# Substitutions in a minibinder against a NusA N-terminal domain

The binder covers a mostly helical surface, where nonpolar and charged side chains mingle, on a NusA N-terminal domain-containing protein from Coprobacillaceae.

Target sequence: MASNRKFMSALNALCEEKGIEKDVFLEMLKESIAKAYKKNYMVPEANVRVEINEKTGKIRLFEIRTVVDDLEDEDLEVSLDEAHDINPNYQVGDIVETESDVD

Starting binder, 83 residues: NKNKKSEEELEQKLEKLIKRLLRIADRIDKIDEKLKKAEKKPDHDEDEIKKLKKELKKYYDELYDILQKIFDAAKALKAARKQ

Predicted starting complex, target first:
Amino acid sequence: MASNRKFMSALNALCEEKGIEKDVFLEMLKESIAKAYKKNYMVPEANVRVEINEKTGKIRLFEIRTVVDDLEDEDLEVSLDEAHDINPNYQVGDIVETESDVD
Amino acid sequence: NKNKKSEEELEQKLEKLIKRLLRIADRIDKIDEKLKKAEKKPDHDEDEIKKLKKELKKYYDELYDILQKIFDAAKALKAARKQ
Repeated sequence: MASNRKFMSALNALCEEKGIEKDVFLEMLKESIAKAYKKNYMVPEANVRVEINEKTGKIRLFEIRTVVDDLEDEDLEVSLDEAHDINPNYQVGDIVETESDVD
Repeated sequence: NKNKKSEEELEQKLEKLIKRLLRIADRIDKIDEKLKKAEKKPDHDEDEIKKLKKELKKYYDELYDILQKIFDAAKALKAARKQ
């Protein structure tokens, strides 16, 4: 029976069982994923945004970096040359989101 | 200190559970892509579609189990930090 549930249906059932609001658990889950990702693949001060698809349970991670002309920390910054590979209109100081592959 | 050691163990458990969650989410996404492709063929392979749906069911069952374990670990960790 659970096998035919959407991700959100499974999450709703768990939240009802545990007496917690869905949005609260979802935000806790996103925060936990972001923290684990930064600990294993980046640095704690890195900026990561997590999306969870309500229909499929697909989890997407986006590394958020600032465009700079003198790259000092690849976890916080992206060079202007690299940013231009994504979009030639990027300028120093712009914020770039790049989707990470989930391991 | 016993509470600090227990907190560290819970943090490691939560990290492992998150890694498992990410692997399962990736498998679900890949199976869903295969299922969409198989269902779009004019000449459906019904055995392939049935097998993909069964595999997808397995991973949604695991997803529910992992979400429950993550909730329990996070709750235990929060309680350990208050002491």

All structures and binding changes here are computational predictions, not measurements. Each design makes substitutions in the best binder so far, called the reference, and is compared with it. The first reference is the starting binder, which the model cannot place reliably on the target.

## Design 1: Leu67Ile and Ala74Asn

Does this variant bind the target less or more avidly than the reference?

Result: Less avidly, by prediction. These second-helix substitutions branch a side chain nearer the backbone and add a polar amide. Neither binder has a dependable placement, so contacts cannot explain the loss.

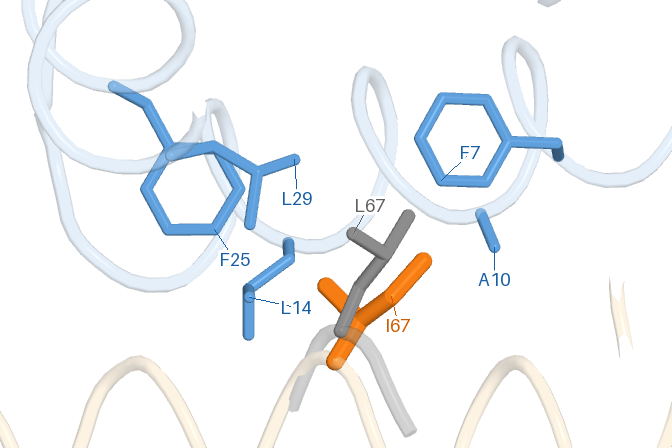
Leu67Ile with target Phe7, Ala10 and Phe25; in close-ups the old side chain is gray, the new one orange and target residues blue. Here and below, any dashes link polar atoms that lie close in one sampled model; only those that persist from model to model count as bonds in the text.

## Design 2: Leu21Arg

Were the binder to carry Leu21Arg, how would it fare?

Result: Likely worse than the reference. A nonpolar first-helix residue becomes long and charged. The binding mode stays uncertain, so a need for nonpolar chemistry here is only a guess.

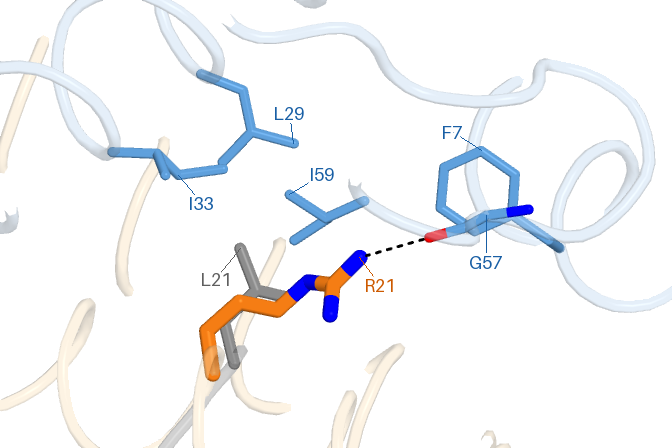
Leu21Arg with target Phe7, Ile33 and Ile59.

## Design 3: Glu15Ile and Tyr60Asp

Is this variant worth pursuing for binding?

Result: No, it is predicted to bind worse. The first helix loses a charge and the second trades a ring for an acid. Without a credible complex, neither can be singled out.

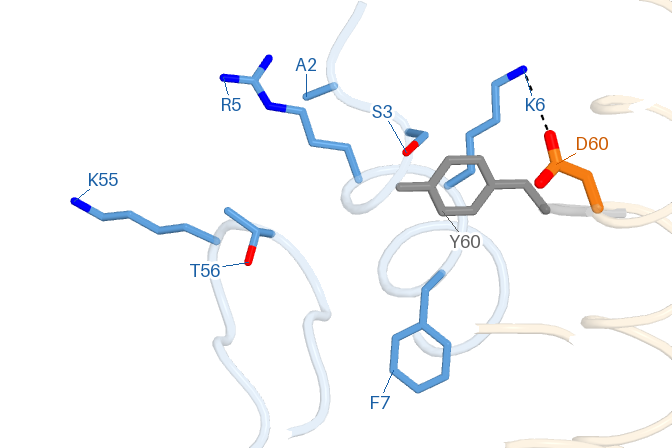
Tyr60Asp with target Ser3, Lys6 and Phe7.

## Design 4: Arg23Glu and Lys57Arg

True or false: this variant would outperform the reference.

Result: False, the two are expected to roughly tie. Reversing a first-helix charge while conserving a second-helix one leaves the placement unresolved, and the starting binder stays.

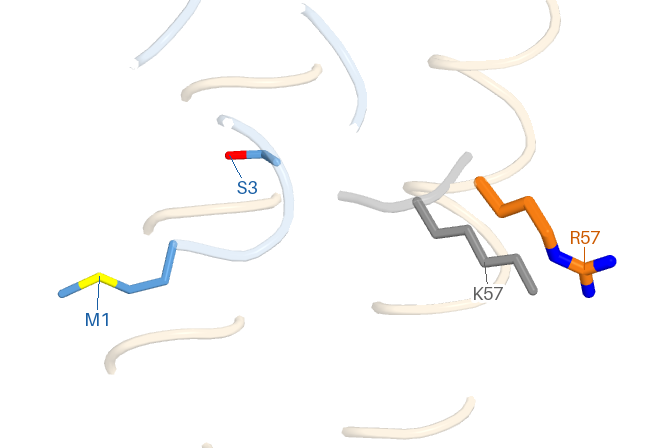
Lys57Arg with target Met1 and Ser3.

## Design 5: Leu21Thr and Asp26Arg

Does this pair favour binding or disfavour it?

Result: Disfavours it, in the model. No reliable interface emerges. Losing Leu21 again coincides with a setback, though the neighbouring charge reversal could contribute.

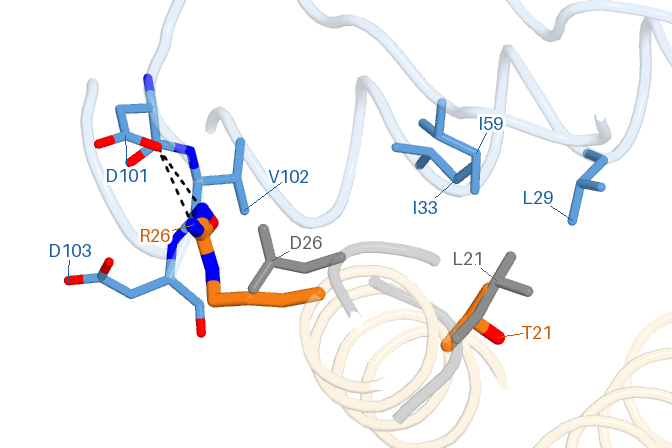
Leu21Thr and Asp26Arg with target Ile33, Ile59 and Asp103.

## Design 6: Leu14Asn

Is this variant a less or more avid binder than the reference?

Result: More avid, the model predicts. The binder now takes a definite position, with first-helix Asn14 just grazing target Ser32. A polar amide may suit that hydroxyl better than leucine, but so faint a contact hardly explains the gain. This becomes the reference.

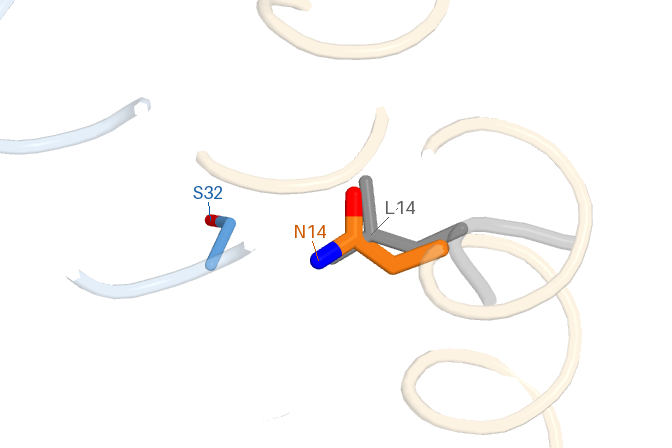
Leu14Asn with target Ser32.

## Design 7: Phe71Met

How would the binder fare with Phe71Met?

Result: Likely worse than the reference. On the second helix, Phe71 rests against target Lys18, Ile20 and Phe25. With methionine the placement becomes uncertain again, suggesting that a flexible chain cannot replace a broad, rigid ring.

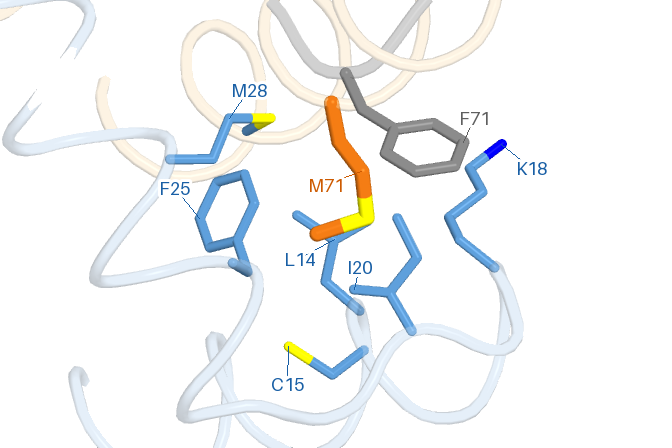
Phe71Met with target Lys18, Ile20 and Phe25.

## Design 8: Asn14Gln and Ile28Asn

Does this variant merit pursuing for binding?

Result: Not for binding, which is predicted to stay about the same. The longer Gln14 hydrogen-bonds to target Ser32, and Asn28 meets target Lys6 where isoleucine had no lasting partner. Binder Leu63 loses target Ala10, however, perhaps offsetting these gains. The reference stands.

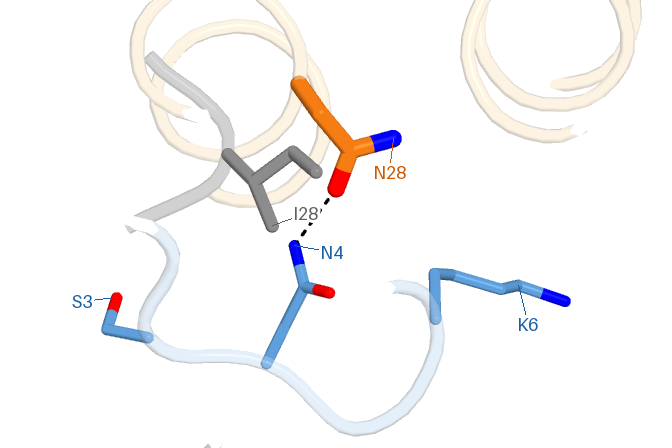
Ile28Asn with target Ser3, Asn4 and Lys6.

## Design 9: Leu22Phe

True or false: the Leu22Phe variant would outperform the reference.

Result: True, according to the prediction. First-helix Leu22 touches target Ile33, Ile59 and Val102; phenylalanine keeps these and adds Met1, plausibly covering the nonpolar patch more fully. Elsewhere, binder Asp29 hydrogen-bonds to target Asn4 and binder Asp32 forms a salt bridge with target Lys6, while binder Phe71 leaves target Lys18. Phe22 is carried forward.

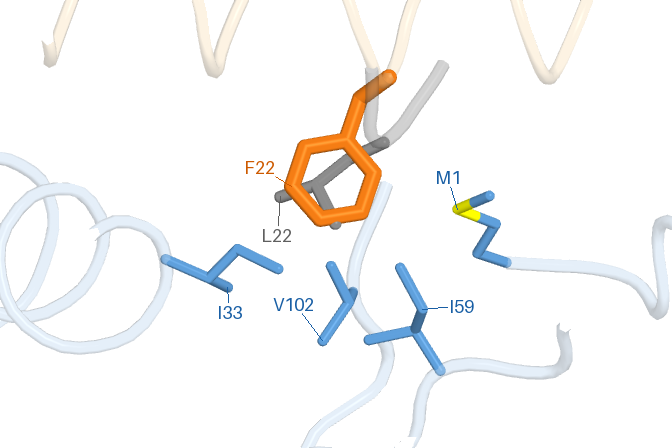
Leu22Phe with target Met1, Ile33, Ile59 and Val102.

## Design 10: Ala25Lys and Tyr64Lys

Do these substitutions favour or disfavour binding?

Result: They favour it, by a large computed margin. Ala25 offers only a backbone hydrogen bond to target Asn4, whereas Lys25 lies along target Phe7 and Ile59 and hydrogen-bonds to the Gly57 backbone. On the second helix, Tyr64 contacts target Ala13 and Leu14 and hydrogen-bonds to Glu17; Lys64 instead touches Ala10 and makes a salt bridge with Glu17.

Lysine's hydrocarbon stem and charged tip seem to suit both mixed surfaces, although the credit cannot be divided. Binder Asp29 loses its hydrogen bond to target Asn4. Both lysines enter the reference.

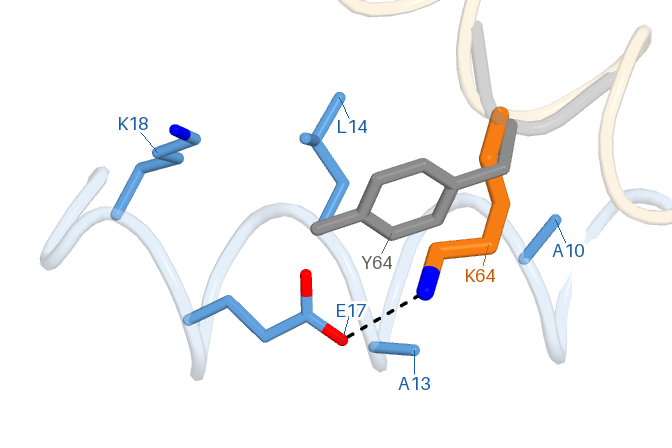
Tyr64Lys with target Ala10, Leu14 and Glu17.

## Design 11: Ile18Phe

Does the Ile18Phe variant bind less or more avidly than the reference?

Result: Far less avidly, by prediction. First-helix Ile18 nestles against target Ser32, Ile33 and Ala36. With phenylalanine the model finds no trustworthy arrangement, probably because the ring is too bulky for this spot.

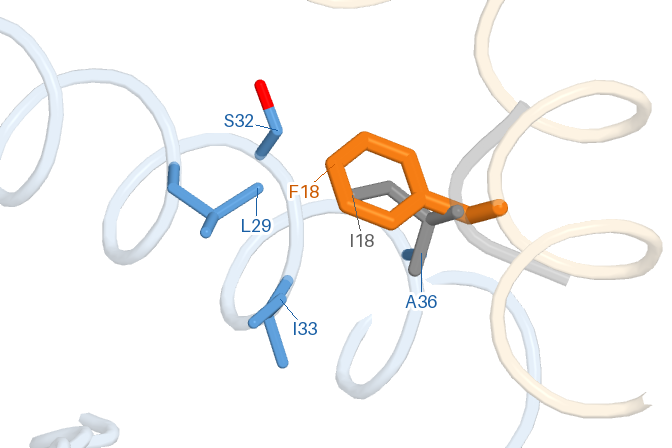
Ile18Phe with target Ser32, Ile33 and Ala36.

## Design 12: Leu21Val and Tyr60Lys

Were the binder to carry this pair, how would it fare?

Result: Likely worse than the reference. Valine keeps leucine's contact with target Phe7 but is shorter. Tyr60 touches target Lys6 and Ala10 and hydrogen-bonds to Ser9, while Lys60 retains only Lys6. Either substitution could cost binding, even though binder Lys64 gains target Leu14.

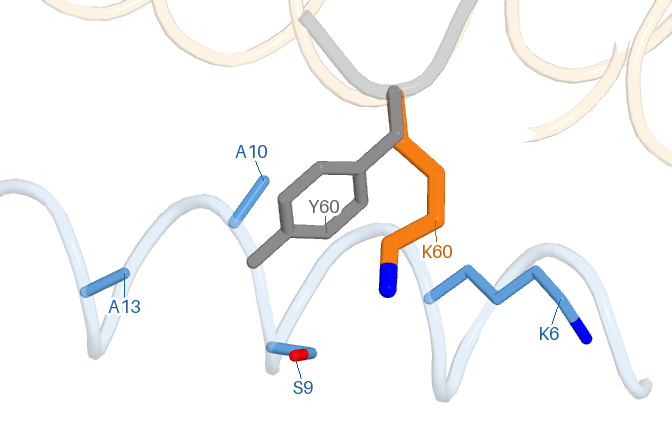
Tyr60Lys with target Lys6, Ser9 and Ala10.

## Design 13: Phe71Tyr

Is the Phe71Tyr variant worth pursuing for binding?

Result: Yes, it is predicted to bind better. Both rings sit against target Ile20, Phe25 and Met28, so tyrosine preserves the aromatic face that methionine lacked. Its hydroxyl shows no new bond and binder Phe22 loses target Val102, leaving the gain unexplained. Tyr71 joins the reference.

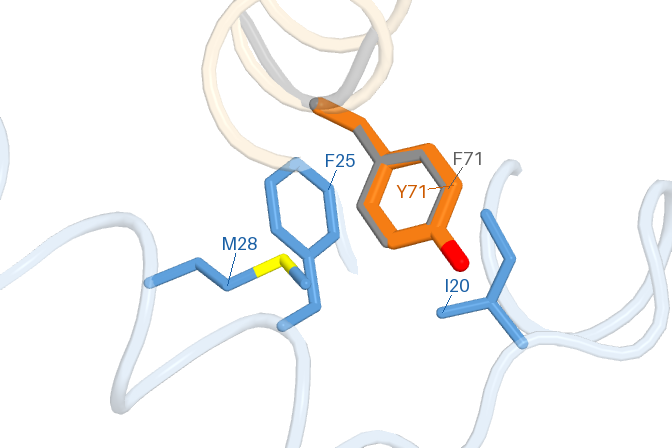
Phe71Tyr with target Ile20, Phe25 and Met28.

## Design 14: Glu15Ala and Glu62Gln

True or false: this variant would beat the reference.

Result: False, it is expected to underperform. Glu15 forms a salt bridge with target Lys39 and a hydrogen bond with Asn40; alanine merely touches Ala36. Binder Lys19 also loses its bond to target Asn40. Second-helix position 62 has no consistent partner either way, which points toward Glu15Ala.

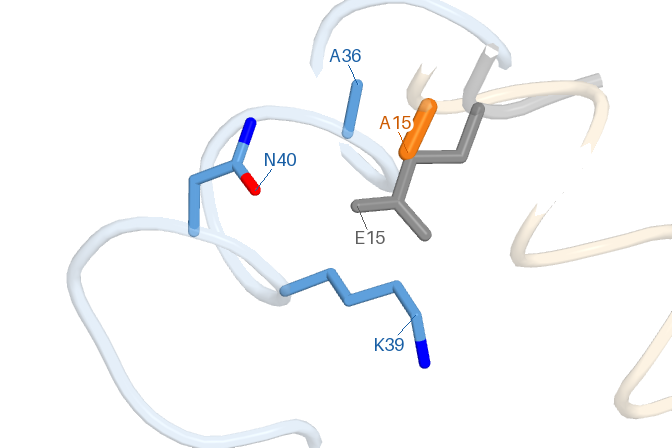
Glu15Ala with target Ala36, Lys39 and Asn40.

## Design 15: Glu15Ala

Does Glu15Ala alone favour binding or disfavour it?

Result: Disfavours it, in the model, so this substitution suffices for a loss. Alanine only brushes target Ala36 and Lys39, and binder Lys19 again releases target Asn40. A new hydrogen bond from binder Asn14 to the target Ser32 backbone apparently cannot replace the lost polar network.

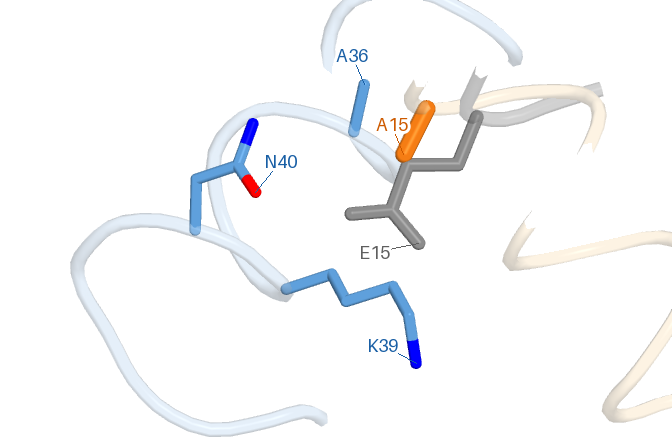
Glu15Ala with target Ala36, Lys39 and Asn40.

## Design 16: Tyr60Lys

Does the Tyr60Lys variant bind less or more avidly than the reference?

Result: About equally avidly, by prediction, so Tyr60 stays. Lysine gives up target Ser9 and Ala10 and brings a like charge near target Lys6, while binder Lys64 also loses target Ala10. These contacts do not explain the tie. It does suggest that Leu21Val caused the loss in design 12, though the reference has since changed.

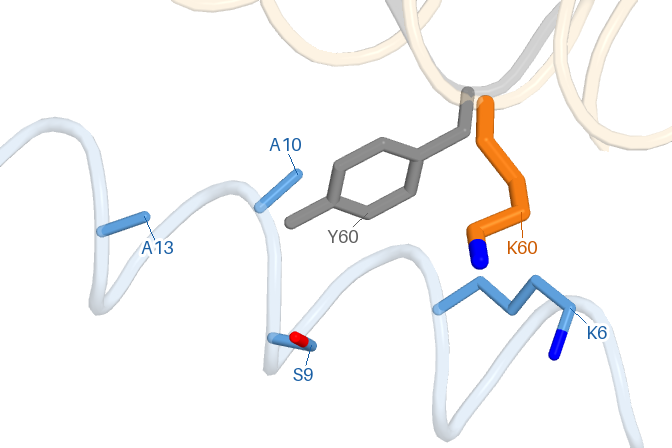
Tyr60Lys with target Lys6, Ser9 and Ala10.

## What this target wants from a binder

The best is design 13, carrying Leu14Asn, Leu22Phe, Ala25Lys, Tyr64Lys and Phe71Tyr. It is predicted to bind far better than the start, through a confidently modelled interface.

Final binder: NKNKKSEEELEQKNEKLIKRLFRIKDRIDKIDEKLKKAEKKPDHDEDEIKKLKKELKKYYDELKDILQKIYDAAKALKAARKQ

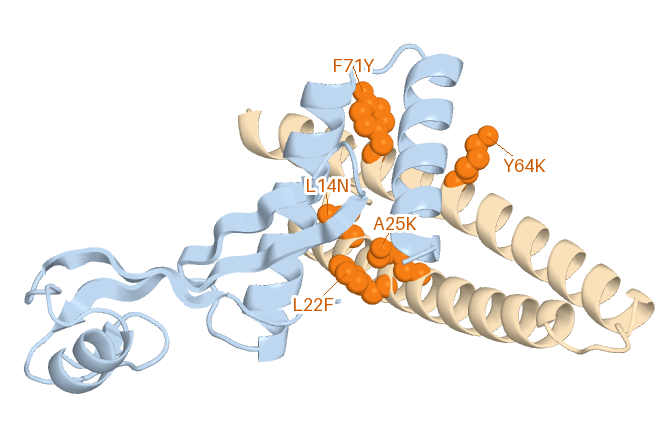
The final complex, with the target pale blue, the binder pale orange and side chains that differ from the start as orange spheres.

The predictions favour a nonpolar centre with side chains sized to each site. Aromatic rings suit binder position 22, against target Ile33 and Ile59, and position 71, against target Ile20, Phe25 and Met28. Position 18 prefers compact isoleucine, and binder Leu21, Leu63 and Leu67 gather around target Phe7.

Around that centre they favour polar partners: binder Glu15 for target Lys39 and Asn40, and an amide at position 14 for target Ser32. The lysines are supported as a pair, with Lys64 meeting target Glu17 and Lys25 now beside target Ser3 and Asn4. Position 60 tolerates tyrosine or lysine.

The predictions argue against phenylalanine at binder position 18, methionine at 71 and alanine at 15. Replacing Leu21 also looks unwise, although only arginine is tested there alone.